# Mutating a nanobody against a RelE/ParE family toxin

The target is a type II toxin-antitoxin system RelE/ParE family toxin from Enterobacterales.

Target sequence: MESMGIMGIKEAAHFIEALLLDAVKYLQEAPERYRFNPVLADFGLRVRERHDQKRGYRILYEIREHSIYILLILHKRQDLLTALYRHQMLK

Starting nanobody, numbered sequentially along the chain: EVQLVESGGGVVQPGGSLRLSCAASGFTFSSFIMHWVRQAPGKGPEWVSSIFGVSGGTLYADSVKGRFTISRDNSKNTLYLQMNSLRPEDTALYYCARTDPFDVVIGPNSDDYDYSSQGTLVTVSS

Structure prediction before any mutation:
Amino acid sequence: MESMGIMGIKEAAHFIEALLLDAVKYLQEAPERYRFNPVLADFGLRVRERHDQKRGYRILYEIREHSIYILLILHKRQDLLTALYRHQMLK
Amino acid sequence: EVQLVESGGGVVQPGGSLRLSCAASGFTFSSFIMHWVRQAPGKGPEWVSSIFGVSGGTLYADSVKGRFTISRDNSKNTLYLQMNSLRPEDTALYYCARTDPFDVVIGPNSDDYDYSSQGTLVTVSS
Repeated sequence: MESMGIMGIKEAAHFIEALLLDAVKYLQEAPERYRFNPVLADFGLRVRERHDQKRGYRILYEIREHSIYILLILHKRQDLLTALYRHQMLK
Repeated sequence: EVQLVESGGGVVQPGGSLRLSCAASGFTFSSFIMHWVRQAPGKGPEWVSSIFGVSGGTLYADSVKGRFTISRDNSKNTLYLQMNSLRPEDTALYYCARTDPFDVVIGPNSDDYDYSSQGTLVTVSS
């Protein structure tokens, strides 16, 4: 991720882990707390989106059975469809 | 070849303690999120705890919070689960599993993890 290009690899990993840890803690309390992403809903996908306002990131996740799956982490300025094609989520 | 080999299971009385270990090889251990999952006889799997590779941040299922402690020693490529104040309902096959930071799954299904160990039996009975 180019906006993190001035961080070292370990600092970037630490930042991503903090983002994920915070997200999962909120989701453990109430997995269905956040609304479905409307762009992905147009593709028939039931993917929810948490917005980490402090860090400026969007966390896309889904609930399947009893599991929470973190699918994608995007900076608030990143284009969702471009990120999905890069990660092959719309194949 | 990735390997996860657990040990430390056994029979213990209620209120007792056990420490499980999971030795990892064949991958850069410090880069992966590590997990403990358990499956009680006749029941589906239940996620127990997770620990992040770089930060060491931890997560626990409500059923074990305050009694179990997950830890890791990246220099020894080993994951641990300290289980205190054990109850009969903690009786289960315990196994360790991994995911990387971008494929985070928190839940009971072993098919959701990159690799899972075979498991070690913990029996809590008087």

All structures here are computed, and every effect on binding comes from a calculated interface score rather than an experiment.

## Mutant 1: I106->S

The mutation I106->S, in the binder's CDR3 loop, is expected to reduce affinity greatly. In the starting design, I106 rests its side chain against V24 on a target helix and forms a backbone hydrogen bond with I68 on a target strand. With serine, no reliable binding pose is predicted. Serine could make the same backbone bond, so the likely problem is the loss of hydrophobic bulk that holds the loop in place. The starting design remains the current lead.

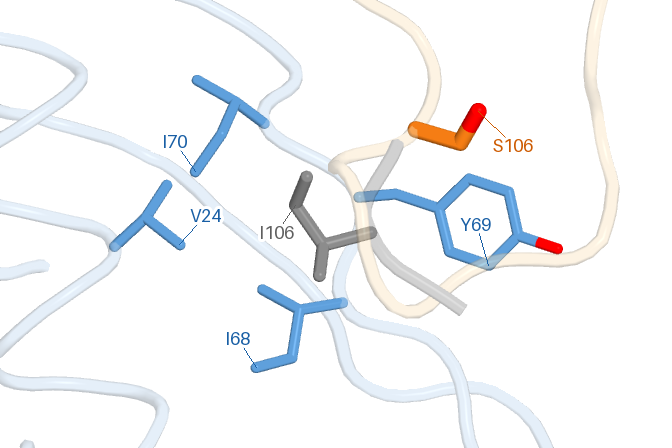
I106->S overlaid on the earlier design's pose, with the old side chain gray, the new one orange, and target residues V24, I68, Y69 and I70 blue. In every panel, a dashed line is a polar contact in that particular model; the text counts only contacts that most of the models share.

## Mutant 2: G53->R

In CDR2, G53->R gives a mutant that is inferior by the score. The glycine's backbone hydrogen-bonds to target E17, whereas the arginine mutant cannot be placed on the target with confidence. A positive charge beside a glutamate might seem attractive, but there may be too little room for a long side chain where the backbone comes this close. Glycine stays.

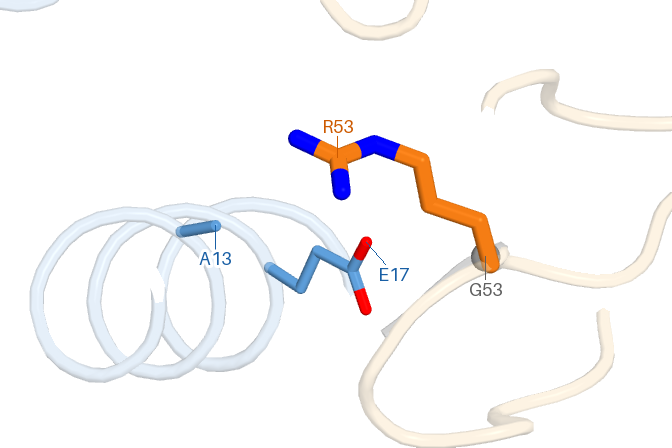
G53->R with target residues A13 and E17.

## Mutant 3: L59->Q

Lower affinity is expected from L59->Q, at the far end of CDR2. The leucine lies across L21, V24 and K25 of the target helix, and with glutamine the pose becomes uncertain. Leucine, valine and the hydrocarbon stem of lysine offer a largely nonpolar surface, which probably suits a polar amide poorly. The mutation is dropped.

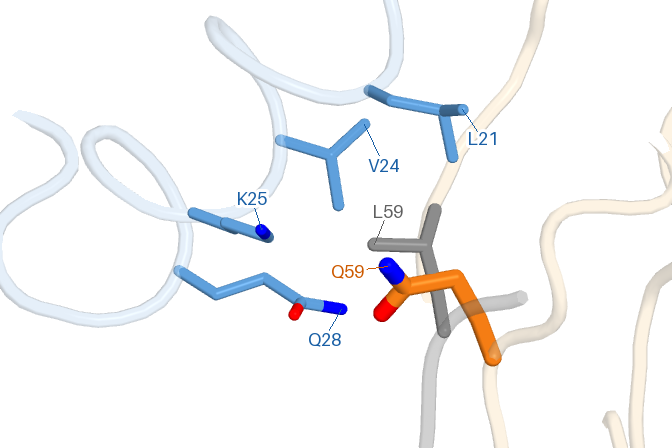
L59->Q with target residues L21, V24, K25 and Q28.

## Mutant 4: D103->P

The CDR3 mutation D103->P is expected to enhance affinity. The aspartate has no consistent partner on the target, but proline settles against target L71, and the neighboring binder residue F102 now reaches L71 too. Replacing a charge with a nonpolar ring plausibly suits this hydrophobic strand, and proline's restricted backbone may help position the phenylalanine. This mutant becomes the current lead.

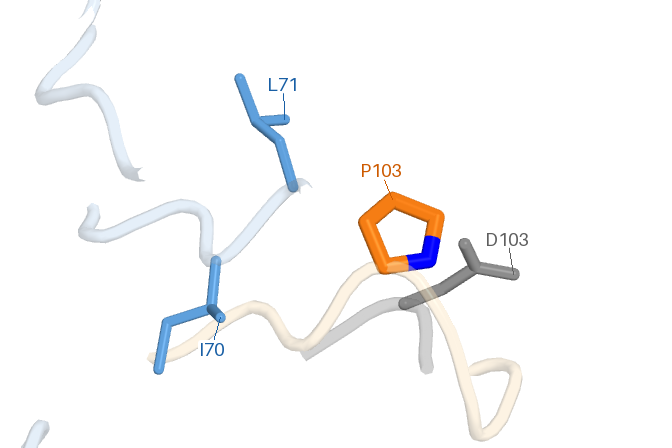
D103->P with target residues I70 and L71.

## Mutant 5: G53->S

With G53->S in CDR2, the design is inferior to the current lead by the score. In that lead, G53 only grazes target E17, while serine forms a hydrogen bond to it. The contacts therefore do not explain the decline. One possibility is that the bond fails to repay the cost of fitting a hydroxyl into a tight space and stripping away its water. Serine is not kept.

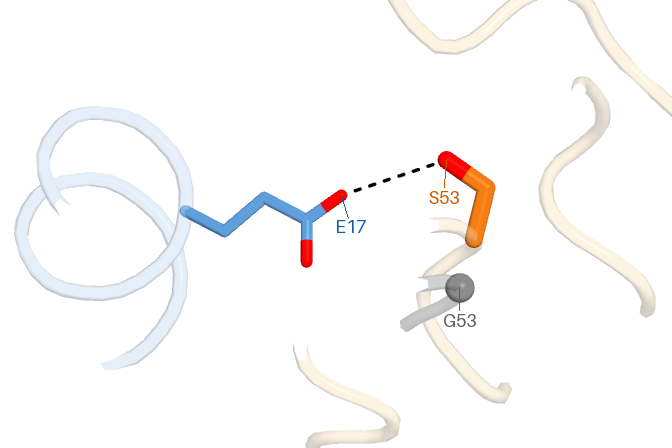
G53->S with target residue E17.

## Mutant 6: V105->P

Introducing V105->P into CDR3 is expected to reduce affinity. Both valine and proline sit against target Y69, so the differences lie elsewhere. Binder F102 gains contact with target L20, binder P103 meets target Y69, and binder S110 makes a backbone hydrogen bond to target S67. Meanwhile, binder W47, L59 and V104 lose their packing against target Q28, K25 and L20, respectively. In this version of the loop, proline seems to alter how the whole binder sits. The current lead is unchanged.

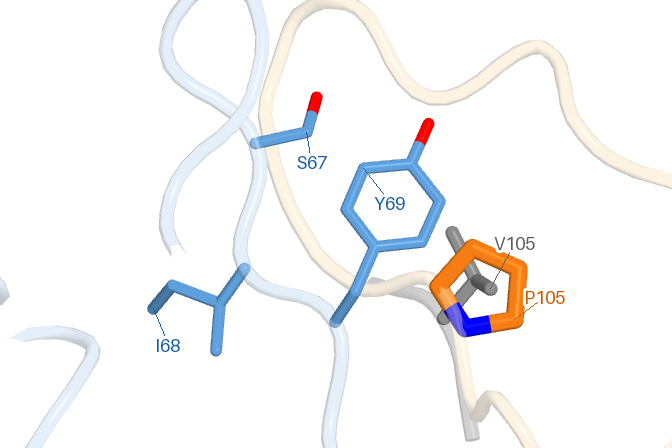
V105->P with target residues S67, I68 and Y69.

## Mutant 7: F52->Y

The CDR2 mutant F52->Y is far inferior by the score. Tyrosine covers the same target residues as phenylalanine, E17, L20 and L21, but the backbone hydrogen bond from binder Y60 to target Q28 disappears. The side chains differ only by a hydroxyl, which may be hard to accommodate against this leucine-rich surface and may nudge the neighboring binder strand away. Even a conservative substitution can carry a large predicted cost, and F52 is retained.

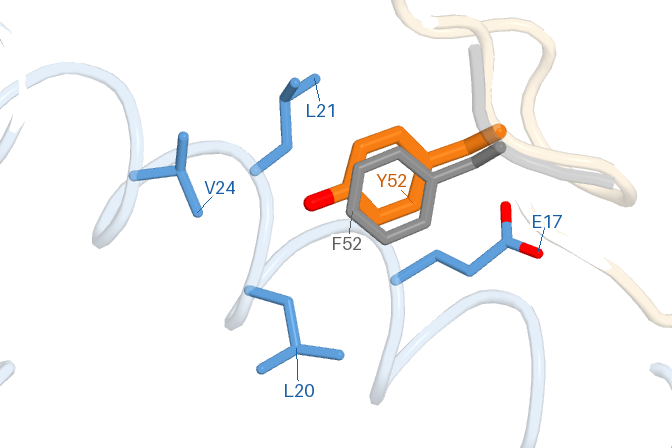
F52->Y with target residues E17, L20, L21 and V24.

## Mutant 8: F52->G, G107->S and N109->R

Combining F52->G in CDR2 with G107->S and N109->R in CDR3 is expected to reduce affinity. Without the ring, binder position 52 only brushes target E17 and L21. Neither S107 nor R109 keeps a steady hold on the target, whereas G107 lightly touched target H66 and S67, and N109 hydrogen-bonded to target E65.

The pose shifts, and binder I33 takes over the phenylalanine's patch of target E17, L20 and L21, perhaps compensating in part. Binder S55 and P108 stop packing against target E17 and H66, respectively, and binder Y60 loses its bond to target Q28. The decline cannot be assigned to any one mutation, and none is carried forward.

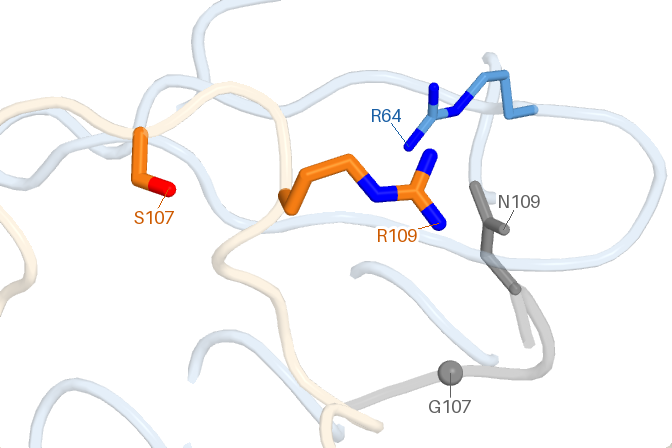
N109->R and G107->S with target residue R64, the old binder overlaid on the new pose.

## Mutant 9: I33->L

In CDR1, I33->L yields a design that is superior by the score. Neither isoleucine nor leucine makes a lasting contact with the target here, but binder F102 gains packing against target L20. The effect is presumably indirect: moving the branch point of the side chain may change how CDR1 supports CDR3. This mutant becomes the current lead, carrying both D103->P and I33->L.

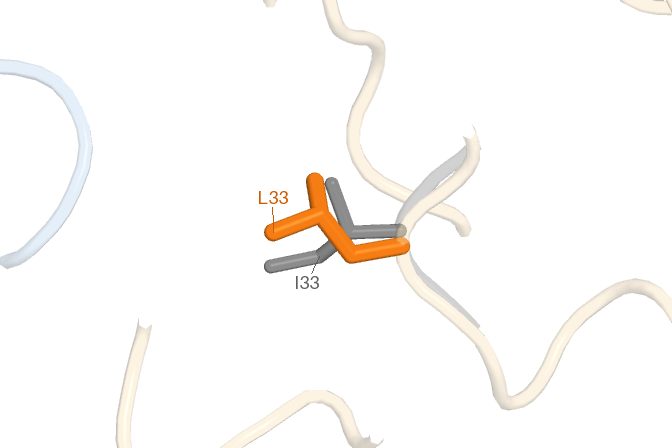
I33->L, with no target residue close enough to be drawn.

## Mutant 10: V105->P

Made in the lead that now contains L33, V105->P is inferior by the score. Proline preserves the valine's contact with target Y69, and binder D112 gains a salt bridge to target R64. However, binder V104 no longer packs against target L20 and I70. The surrounding loop, as it stands, may adapt poorly to proline's constrained backbone. The current lead keeps its valine.

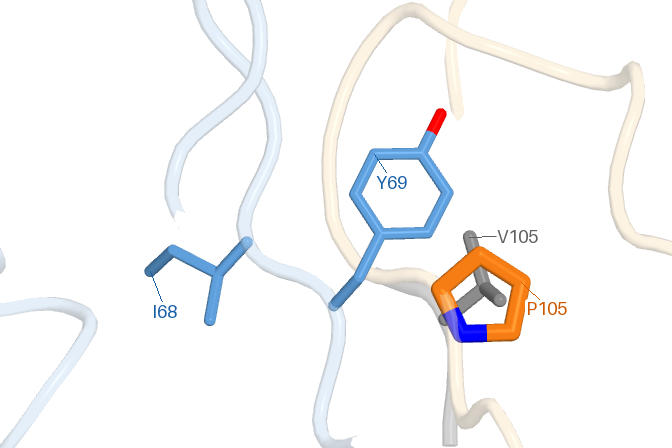
V105->P with target residues I68 and Y69.

## Mutant 11: G57->A

Adding a methyl group to CDR2 through G57->A is expected to reduce affinity. Glycine only skims target L21, while alanine packs against it, and binder P103 picks up target Y69. In exchange, packing is lost between binder S55 and target E17, and between binder V104 and target I70. The methyl may act as a small wedge, gaining a local contact while disturbing others. It is not adopted.

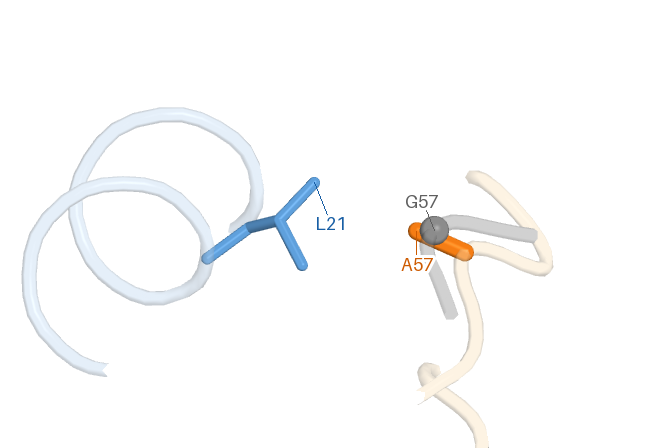
G57->A with target residue L21.

## Mutant 12: D112->V

By the score, D112->V, late in CDR3, is inferior to the current lead. Aspartate both touches target Y69 and hydrogen-bonds to it, whereas valine keeps only the packing. Binder N109 now hydrogen-bonds to that tyrosine and binder P103 leans against it, but binder V104 loses its packing with target I70. These replacements apparently do not match a well-placed carboxylate, so D112 stays.

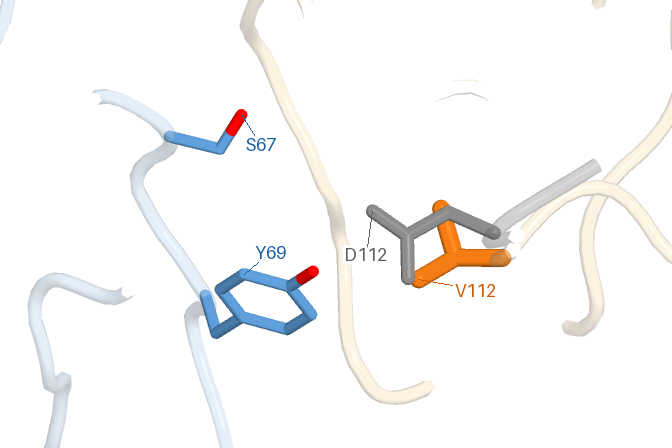
D112->V with target residues S67 and Y69.

## Mutant 13: V54->A

Trimming CDR2 with V54->A leaves predicted affinity about the same. Valine lies against target A13, H14 and E17 and makes a backbone hydrogen bond to E17. Alanine gives up the packing but has backbone hydrogen bonds to both H14 and E17. Either these changes offset each other or the backbone matters more here than the side chain. The current lead is retained.

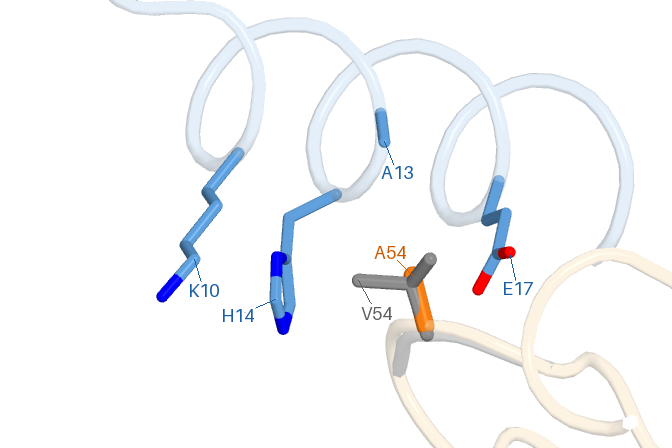
V54->A with target residues K10, A13, H14 and E17.

## Mutant 14: P108->K

A reduction in affinity is expected for P108->K in CDR3. Like proline, lysine rests against H66 in a target loop, and it adds a backbone hydrogen bond to target S67. Further along, binder V104 loses its packing against target I70. Removing the proline ring may loosen CDR3 by more than the new bond can repay. The mutation is set aside.

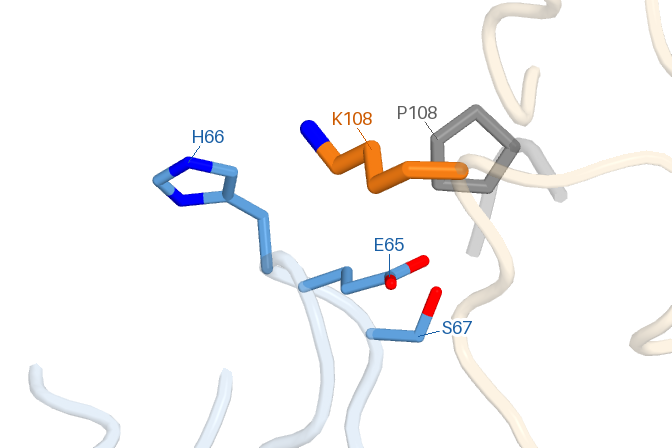
P108->K with target residues E65, H66 and S67.

## Mutant 15: F52->N, G57->F and L59->D

Together, F52->N, G57->F and L59->D, all in the CDR2 region, make a design that is far inferior by the score. In the current lead, F52 and L59 cover the target helix at E17, L20, L21, V24 and K25, while binder G57 just reaches target L21. The mutant has no dependable pose. It puts polar or charged groups where hydrophobic ones were and a large ring where there was no side chain. Any of these could be responsible, and all are discarded.

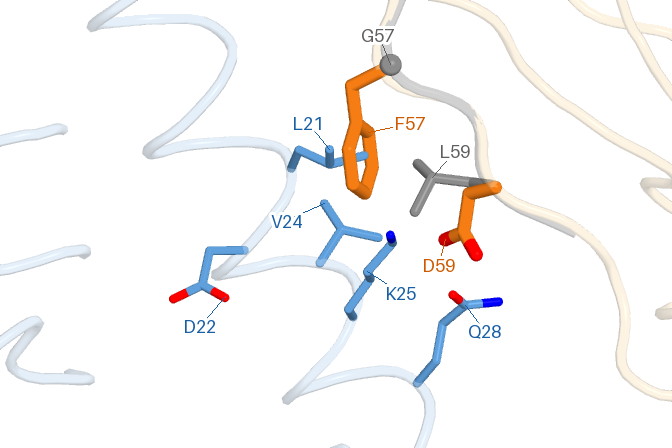
L59->D and G57->F overlaid on the earlier design's pose, with target residues L21, D22, V24, K25 and Q28.

## Mutant 16: G53->K, G57->V and P101->D

The CDR2 mutations G53->K and G57->V, joined by P101->D in CDR3, are expected to reduce affinity sharply. The original residues make only glancing contact with target E17, L21 and L20, respectively, yet replacing them leaves no convincing predicted complex. Crowding at the glycine positions would fit the earlier single mutants, and a charge near target L20 could also hurt, but these effects cannot be separated. The current lead stands.

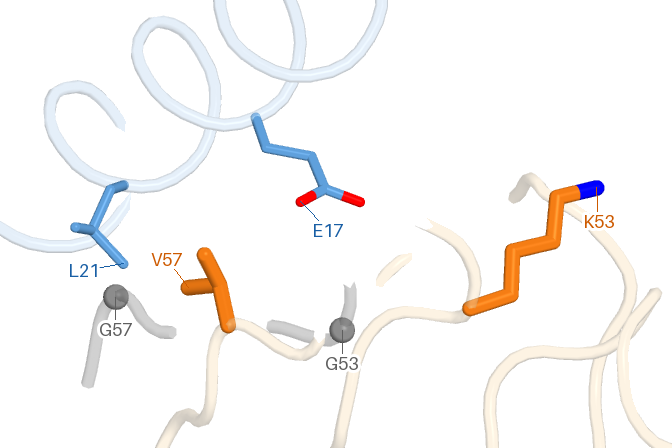
G57->V and G53->K with target residues E17 and L21.

## Mutant 17: P101->G, V105->P and S110->P

Redistributing the prolines of CDR3 through P101->G, V105->P and S110->P is expected to enhance affinity. Binder position 101 gives up its faint contact with target L20, position 105 still lies against target Y69, and position 110 has no stable target contact before or after. Relative to the current lead, binder S55 gains packing with target H14, and binder P103 recovers a contact with target L71 that had lapsed.

Binder V104 loses its packing against target L20 and I70, just as in mutant 10, so that loss alone does not decide the outcome. Since V105->P is unfavorable by itself, one or both accompanying mutations probably change the loop's preferred shape, though neither can be credited individually. All three are carried into the new current lead.

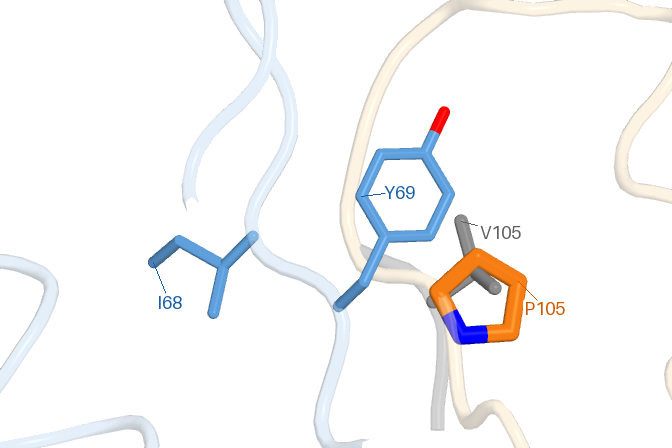
V105->P with target residues I68 and Y69.

## Mutant 18: G53->A

The CDR2 mutant G53->A is about level with the current lead by the score. Glycine's marginal contact with target E17 becomes a backbone hydrogen bond with alanine. Taken with the serine and arginine results, this suggests that the position has room for a methyl group but little more. With no clear gain, glycine is kept.

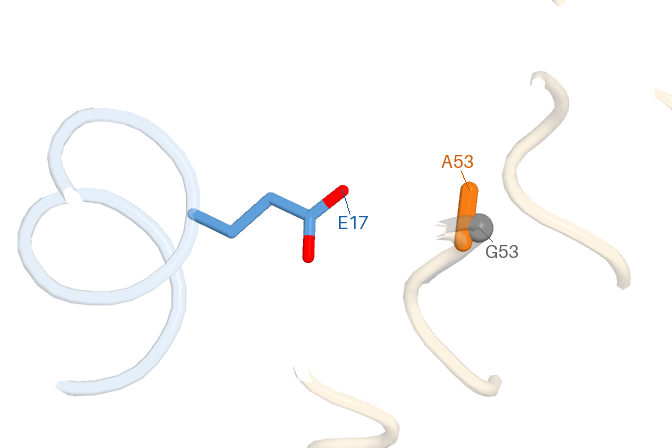
G53->A with target residue E17.

## Mutant 19: G53->A, V54->H and P108->Q

Pairing G53->A and V54->H in CDR2 with P108->Q in CDR3 is expected to reduce affinity greatly. Binder A53 makes a backbone hydrogen bond to target E17. Binder H54 adds a hydrogen bond to that glutamate but lacks the valine's packing against target H14. Binder Q108 forms backbone hydrogen bonds with target H66 and S67, which proline hardly touched.

Elsewhere, binder P103 meets target Y69, binder L59 leaves target K25, and binder D112 trades its hydrogen bond to target Y69 for a salt bridge with target R64. These exchanges do not readily explain so large a drop. G53->A is neutral alone, which points toward the other mutations or the combination. The mutant is not kept.

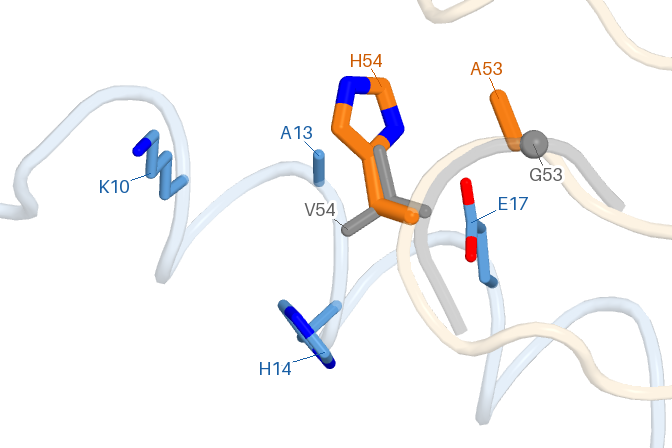
V54->H and G53->A with target residues K10, A13, H14 and E17.

## The final design

The best design is mutant 17, which carries I33->L, P101->G, D103->P, V105->P and S110->P. It is far superior to the starting design by the score, and its interface is predicted with moderate confidence.

Final sequence: EVQLVESGGGVVQPGGSLRLSCAASGFTFSSFLMHWVRQAPGKGPEWVSSIFGVSGGTLYADSVKGRFTISRDNSKNTLYLQMNSLRPEDTALYYCARTDGFPVPIGPNPDDYDYSSQGTLVTVSS

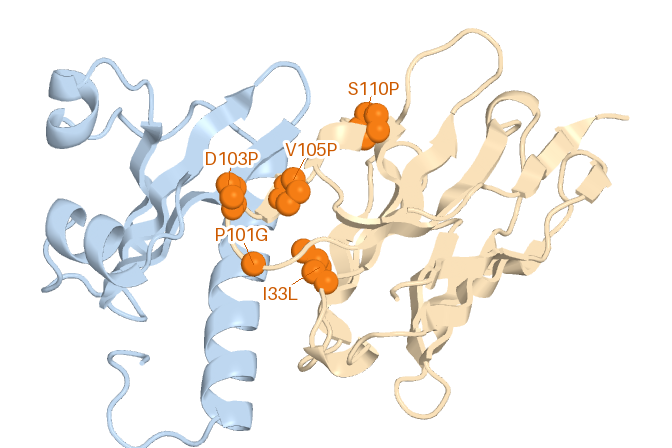
The whole final complex, with the target pale blue, the binder pale orange, and side chains that differ from the start shown as orange spheres.

## What this target wants from a binder

Along the target helix, the predictions favor nonpolar cover for L20, L21 and V24, supplied by phenylalanine at binder position 52, leucine at 59 and isoleucine at 106. Polar contacts flank this patch. Target E17 takes hydrogen bonds from binder S55 and the backbone of V54, where alanine also serves, while target Q28 meets binder W47 and the backbone of Y60.

Along the target strand, they favor a CDR3 that pairs backbone to backbone, binder V104 with target I70 and binder I106 with target I68. The aromatic ring of binder F102 spreads over target L20 and I70 through I73, binder P103 covers target L71, and binder P105 and the hydrogen-bonding D112 hold target Y69. The predicted gains appear to come from shaping and supporting this loop, including through residues off the interface, and P105 is favored only alongside the other loop changes.

The predictions disfavor polar replacements at binder positions 52, 59 and 106, the side chains larger than alanine tried at 53, even a methyl at 57, lysine at 108 and valine at 112. They give little reason to add a hydrogen bond or salt bridge at the expense of the existing fit.